# Side-chain substitutions in a nanobody designed against a DUF1508 protein

The target is a bacterial DUF1508 domain-containing protein: MAGKFEIYKDKAGEFRFRLKASNGQSILASEGYKAKSGCTNGIASVRKNAPDDARYERKTTESGKFRFNLKSGNHQIIGTSESYESESARDNGIESVKKNAPDALINDTTD

The starting nanobody, numbered sequentially along its chain, is: QVQLQESGGGLVQPGGSLRLSCAASGFTLDDYLMNWVRQAPGEGREWVSSIEARSGETYYDDSVKGRFTIARDNVKNTLYLLMDSLKSDDTAVYYCTTQKEDYEDFRITRVWGQGTQVTVSS

This is the structural model for those sequences.
Amino acid sequence: MAGKFEIYKDKAGEFRFRLKASNGQSILASEGYKAKSGCTNGIASVRKNAPDDARYERKTTESGKFRFNLKSGNHQIIGTSESYESESARDNGIESVKKNAPDALINDTTD
Amino acid sequence: QVQLQESGGGLVQPGGSLRLSCAASGFTLDDYLMNWVRQAPGEGREWVSSIEARSGETYYDDSVKGRFTIARDNVKNTLYLLMDSLKSDDTAVYYCTTQKEDYEDFRITRVWGQGTQVTVSS
């Protein structure tokens, strides 16, 4: 049971995507792209890189919460997480991305 | 205000050298992965080089390895790209860019400079 990628326009008119788990929770968010093809390319990159634990950058925020980034081979952030209250919750979020991303379908809400 | 400003572009002959600069304001340069990206006329953007936050580890596209050097000066808060052995294929607008996470909105914002033109022609 795979989650889905959701493409939407932000308030500035740029295209973004989020990966949603099968329970509807957003687990990864992209940067803004000027063209929808940026989202399509970004989604392909997330699908490719998500299974590889070496692509995850684990971070602690200044407020002491926990986050992660998924990175491409050229070290760009292709998706960022929400803030989690514990390392365990953050690590479960990483596992959720690994499970959901490779086969997730695209829901383009901008059509 | 977070801003990036490139300079140092110009016209050079093949085999020549240039040093590009990228002055950063509104943030501390070594807290972020910093990047050079280039765009030739009518082409998409092409990643050139990166330098890691804190550690300073450097990365290069295969097309520029051995010819280009990325560096930073944390005192001046300035990123550099030293370009040697320039070829006509290196002609492009060069941008410095970085990504900033926005933990409040669960998103990333990319910051771009305005770009500096490099033209390699005989």
């Amino acid at each position: 049971m795979a989650g889905k990628f959701e493409i939407y326009k932000d308030k500035a008119g740029e295209f973004r995507f989020r990966l949603k788990a099968s329970n509807g929770q957003s687990i990864l968010a992209s940067e803004g792209y000027k063209a929808k093809s940026g989202c399509t390319n970004g989604i392909a990159s997330v699908r490719k890189n998500a299974p590889d634990d070496a692509r995850y950058e684990r971070k602690t925020t200044e407020s002491g919460k926990f986050r992660f980034n998924l990175k491409s081979g050229n070290h760009q952030i292709i998706g960022t997480s929400e803030s989690y209250e514990s390392e365990s919750a953050r690590d479960n979020g990483i596992e959720s991305v690994k499970k959901n991303a490779p086969d997730a379908l695209i829901n383009d809400t901008t059509d | 205000q977070v801003q990036l400003q490139e300079s140092g572009g110009g016209l050079v002959q093949p085999g020549g050298s240039l040093r590009l600069s990228c002055a950063a304001s509104g943030f501390t340069l070594d807290d972020y992965l910093m990047n050079w990206v280039r765009q030739a006329p009518g082409e998409g953007r092409e990643w050139v080089s990166s330098i890691e936050a804190r550690s300073g580890e450097t990365y290069y596209d295969d097309s520029v390895k051995g010819r280009f050097t990325i560096a930073r000066d944390n005192v001046k808060n300035t990123l550099y790209l030293l370009m040697d052995s320039l070829k006509s294929d290196d002609t492009a607008v060069y941008y410095c860019t970085t990504q900033k996470e926005d933990y409040e909105d669960f998103r990333i914002t990319r910051v771009w400079g305005q770009g500096t033109q490099v033209t390699v022609s005989s």

Structures and outcomes alike are computed rather than measured, each effect resting on how a structure prediction model rates the interface.

(1) Y103P, in the binder's CDR3 loop, improves predicted binding over the starting design, and this mutant becomes the running best. Y103 lies against target R67, whereas the proline makes no lasting contact. Binder F106 also changes partners, leaving target R18, S26 and I27 for T61 and R67. Proline restricts the backbone, so the benefit may come from the shape of the loop.

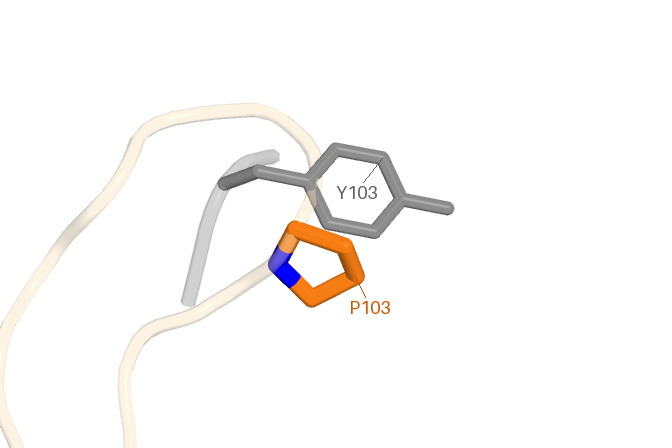
Y103P, with the old binder laid onto the new pose, the old side chain in gray and the new in orange; target residues, otherwise blue, are too distant to be drawn. These views use one predicted model apiece and draw its polar contacts as dashes; the description keeps to bonds found in a majority of the models.

(2) F106M, also in CDR3, leaves predicted binding essentially unchanged and is not kept. The phenylalanine rests on target T61 and R67, while the flexible methionine lies across S26, I27, L28, A29, S81 and E82. Binder E101 loses a salt bridge to target R67, and binder E52 gains one to target K71 but approaches the like-charged E57. These changes may cancel out.

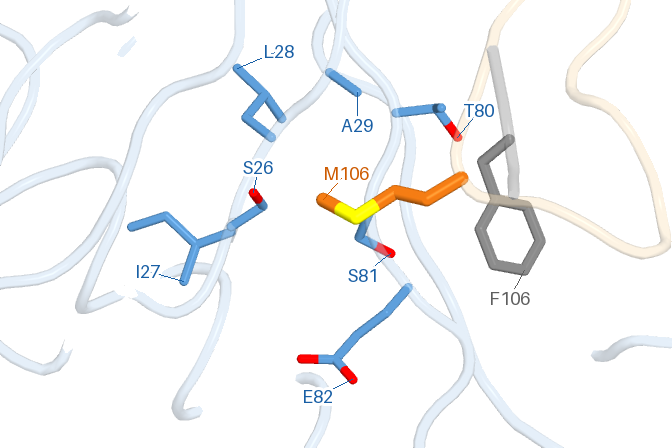
F106M, with the old binder laid onto the new pose, beside target S26 to A29 and T80 to E82.

(3) With I108Y in CDR3, the modelled interaction gets much weaker. I108 sits against target E31, I77 and T80, and its backbone forms a hydrogen bond to target R16. Tyrosine reaches further and bonds to the target backbone at E31, I78 and G79, but the bond to R16 disappears, as does the packing of binder R107 against that residue. The larger ring probably displaces this stretch of the loop.

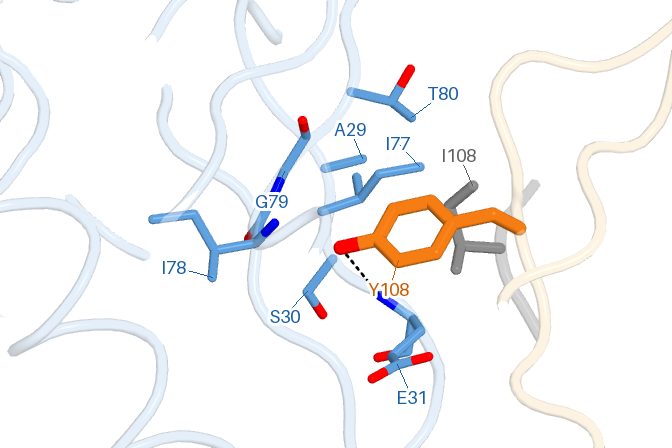
I108Y among target A29 to E31 and I77 to T80.

(4) The I108P mutant scores below the running best. Proline touches target S30, E31 and T80 but gives up the I77 contact and the backbone bond to R16, while binder R107 loses its hold on target D10 and R16. A compact ring thus shares a defect with tyrosine, which suggests that isoleucine helps position the backbone beside R16.

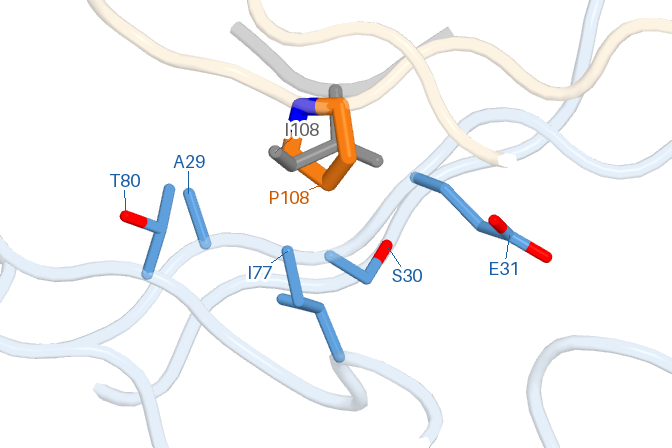
I108P beside target A29, S30, E31, I77 and T80.

(5) D102Y, in CDR3, strengthens the modelled interaction and joins Y103P in the running best. Neither side chain contacts the target consistently, so direct contacts do not explain the gain. The effect may pass through neighbouring residues: binder E101 now meets target I77, binder P103 meets target R67, and binder F106 leaves target T61 and R67 and gains S26.

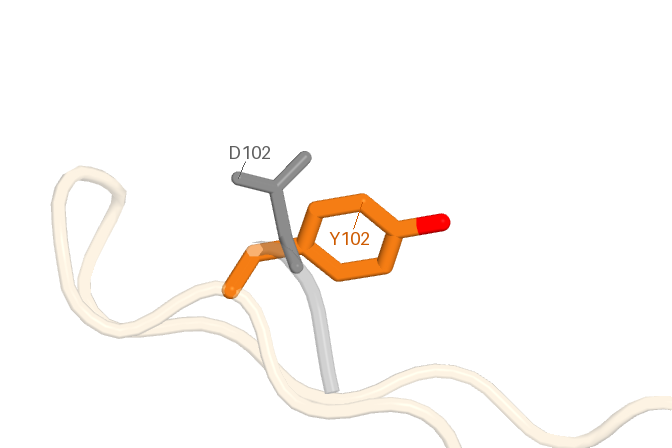
D102Y, with no target residue near enough to be drawn.

(6) D105E and F106M together improve predicted binding, and both CDR3 substitutions are carried forward. D105 has no stable partner, and the longer glutamate only grazes target R18. Methionine keeps the phenylalanine's contacts with target S26, L28, A29, S81 and E82 and exchanges R18 for I27, a plausible match for a pliable nonpolar chain. However, F106M alone is neutral in the earlier background of mutant 2, and D105E is not tested alone, so neither can be given the credit.

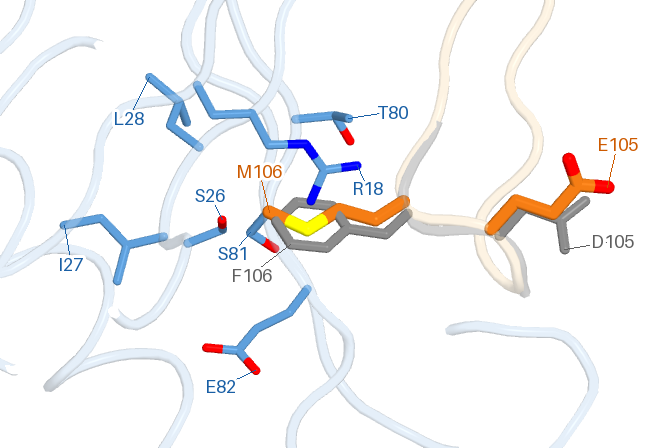
D105E and F106M with target R18, S26 to L28 and T80 to E82.

(7) R110G, near the end of CDR3, greatly reduces predicted binding. R110 lies against target E31, forms a salt bridge with it and hydrogen-bonds to target Q76. Glycine has no side chain to supply these interactions, which is the likely cause. The mutant cannot be placed reliably on the target, so its own contacts are unknown.

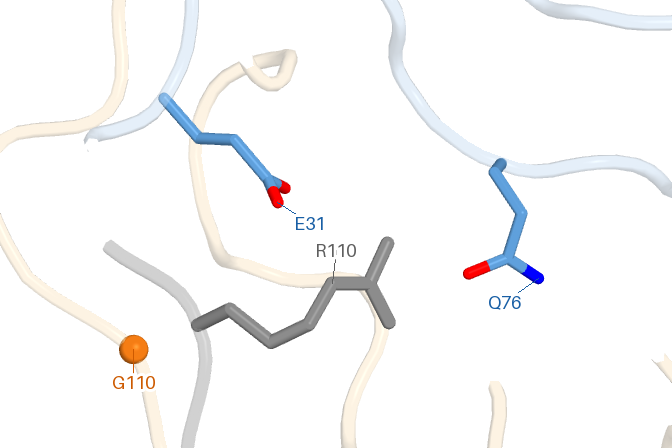
R110G, with the mutant laid onto the earlier design's pose, beside target E31 and Q76.

(8) The CDR3 substitution E101R scores far below the running best. E101 forms salt bridges with target K59 and R67, hydrogen-bonds to N69 and touches I77. Arginine retains only the I77 contact. Reversing the charge removes the attraction to two basic target residues and probably replaces it with repulsion.

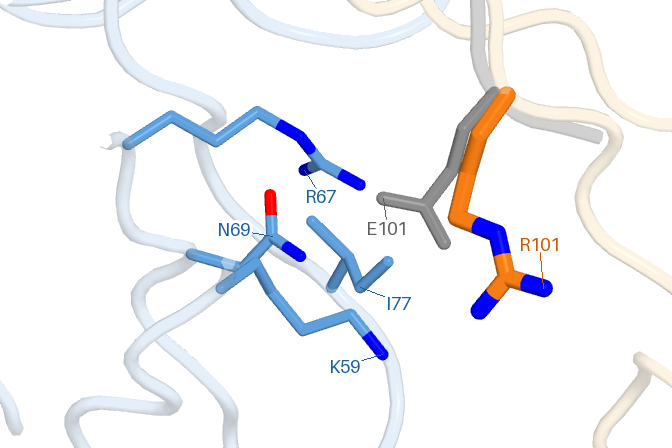
E101R with target K59, R67, N69 and I77.

(9) When I108Y is combined with R110Y, the modelled interaction gets much weaker. Y108 again bonds to the target backbone while losing the bond to target R16. Y110 preserves the contact with target E31 and the hydrogen bond to Q76, but a neutral phenol cannot form the salt bridge. Binder Q99 also loses its hydrogen bond to E31. Since I108Y is very costly alone in mutant 3, the share due to R110Y is uncertain.

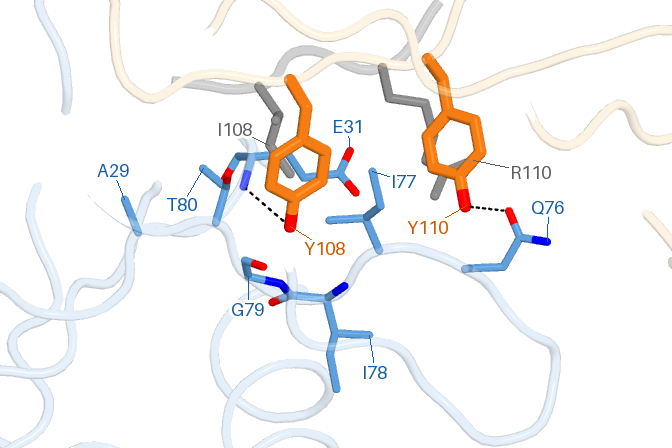
I108Y and R110Y with target A29, E31 and Q76 to T80.

(10) Predicted binding is reduced by R110K. Lysine keeps the positive charge and still rests against target E31, yet it makes neither the salt bridge nor the hydrogen bond to target Q76. Charge alone therefore seems insufficient. Arginine's longer reach and broad guanidinium group probably allow it to engage both partners at once.

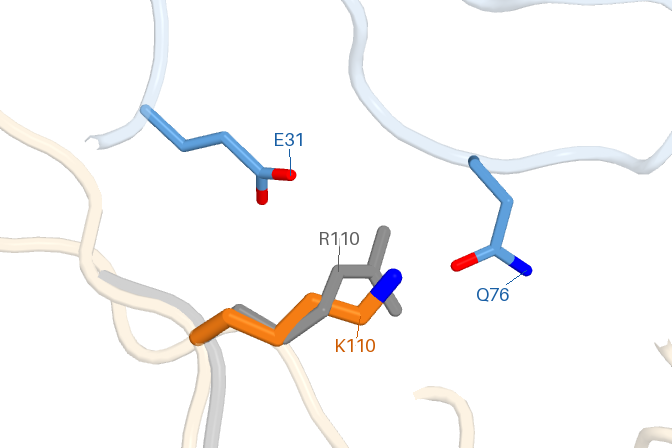
R110K beside target E31 and Q76.

(11) The mutant carrying P103V and M106F scores below the running best. Valine adds target T61 to the proline's contact with R67, and phenylalanine gains target R18 and T80 while losing I27. The added contacts do not account for the decline. A less constrained loop or a poorer fit of the aromatic ring could be responsible, but the two are not separated here.

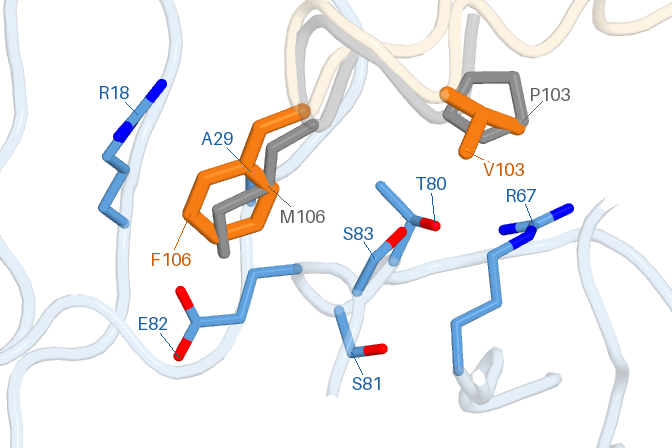
P103V and M106F with target R18, A29, R67 and T80 to S83.

(12) With T109R in CDR3, predicted binding is about unchanged, and the running best keeps its threonine. T109 only brushes target R16, and the arginine finds no regular partner. Although it lies between two sensitive binder positions, this side chain appears to contribute little to the interface.

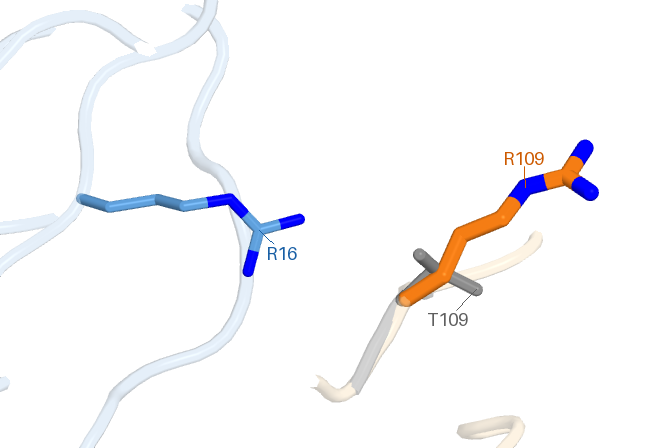
T109R near target R16.

(13) E101W sharply weakens the modelled interaction. Tryptophan lies against target K59 and R67 and hydrogen-bonds to T80, but the glutamate's salt bridges and its bond to target N69 are gone. Taken with E101R, this suggests that the basic patch on these target strands calls for a negative charge, which aromatic packing does not replace.

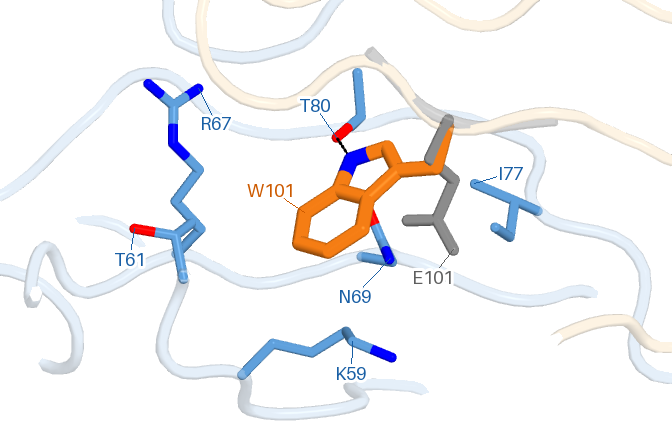
E101W among target K59, T61, R67, N69, I77 and T80.

(14) N35Y, in CDR1, puts the mutant far below the running best. N35 hydrogen-bonds to target Q76, whereas tyrosine merely leans against it. The short amide seems well matched to this polar partner, and the ring may be too long to bring its hydroxyl into a bonding position.

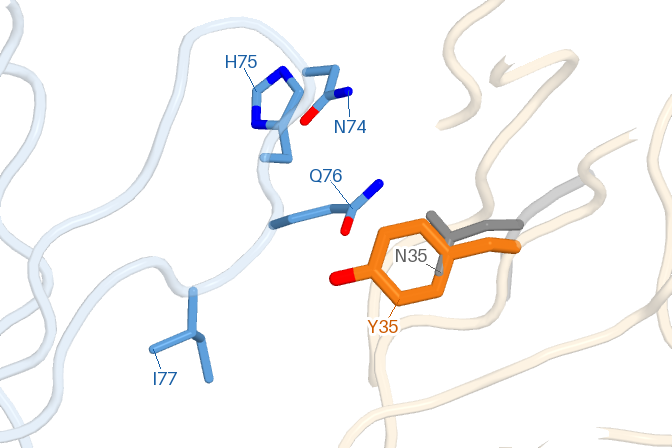
N35Y beside target N74 to I77.

(15) M106L reduces predicted binding. Leucine keeps target A29, S81 and E82 and adds T80, but it no longer reaches S26, I27 or L28. Binder I108 also loses contact with target S30. Both methionine and leucine are hydrophobic, so the difference probably lies in shape, with the longer, unbranched chain better able to span the two target segments.

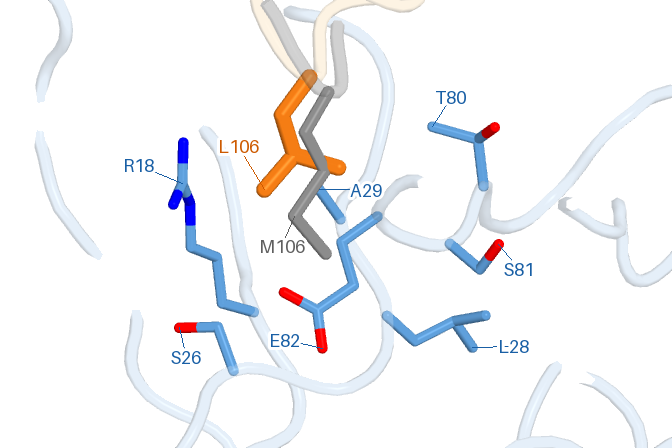
M106L with target R18, S26, L28, A29 and T80 to E82.

(16) Pairing P103F with I108F makes the modelled interaction much weaker. F103 adds target T61 to the R67 contact, and F108 adds target I78 and G79 but loses the backbone bond to R16. Packing is also lost between binder R107 and target R16, binder R110 and target E31, and binder W47 and target N74. The pattern resembles I108Y and is consistent with crowding at position 108, although removing the proline may also contribute.

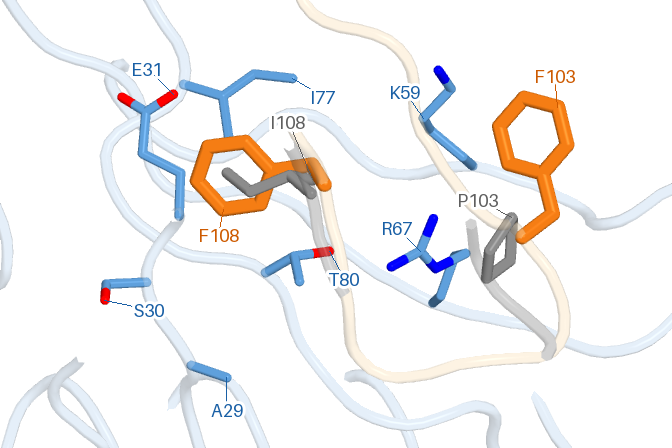
P103F and I108F with target A29 to E31, K59, R67, I77 and T80.

(17) Y59S in CDR2, together with Q99F in CDR3, greatly reduces predicted binding. Y59 rests on target H75, which the small serine hardly reaches. Q99 hydrogen-bonds to target E31 and the backbone of I77, whereas phenylalanine sits against Q76 and I77 and can form neither bond. Binder E101 loses its I77 contact as well. Either the lost packing or the lost hydrogen bonds could dominate.

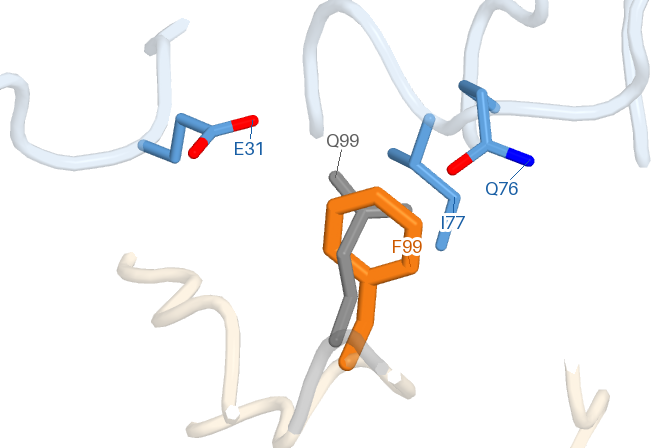
Q99F beside target E31, Q76 and I77.

The overall best design is mutant 6, which carries D102Y, Y103P, D105E and F106M. It scores far above the starting design, and its interface is predicted with confidence. Its sequence is: QVQLQESGGGLVQPGGSLRLSCAASGFTLDDYLMNWVRQAPGEGREWVSSIEARSGETYYDDSVKGRFTIARDNVKNTLYLLMDSLKSDDTAVYYCTTQKEYPEEMRITRVWGQGTQVTVSS

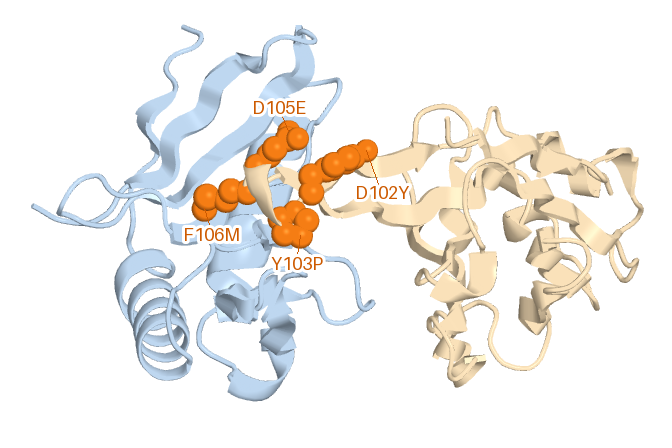
The whole final complex, with the target in pale blue, the binder in pale orange and the side chains that differ from the start as orange spheres.

Against this target, the predictions favour an interface carried mainly by CDR3, with closely matched polar groups. They prefer glutamate at binder position 101, facing target K59, R67 and N69, and arginine at 110, joining target E31 and Q76. A small amide at binder position 35 supplies another hydrogen bond to Q76. Binder Q99, bonded to target E31 and I77, and binder Y59, against target H75, also appear worth keeping, although they are tested only together.

Among nonpolar residues, the predictions favour fit over size. Isoleucine at binder position 108 lies against target S30, E31, I77 and T80 while preserving the backbone bond to R16. Methionine at 106 spans target S26 to A29, S81 and E82 and is preferred to leucine, though its advantage over phenylalanine is not established. Tyrosine at 102 and proline at 103 are favoured despite little direct contact, possibly because they shape the loop. The changes to avoid, by these predictions, are removing the acid at 101, replacing the arginine at 110 even with lysine, placing an aromatic ring at 35 or 108, and introducing proline at 108.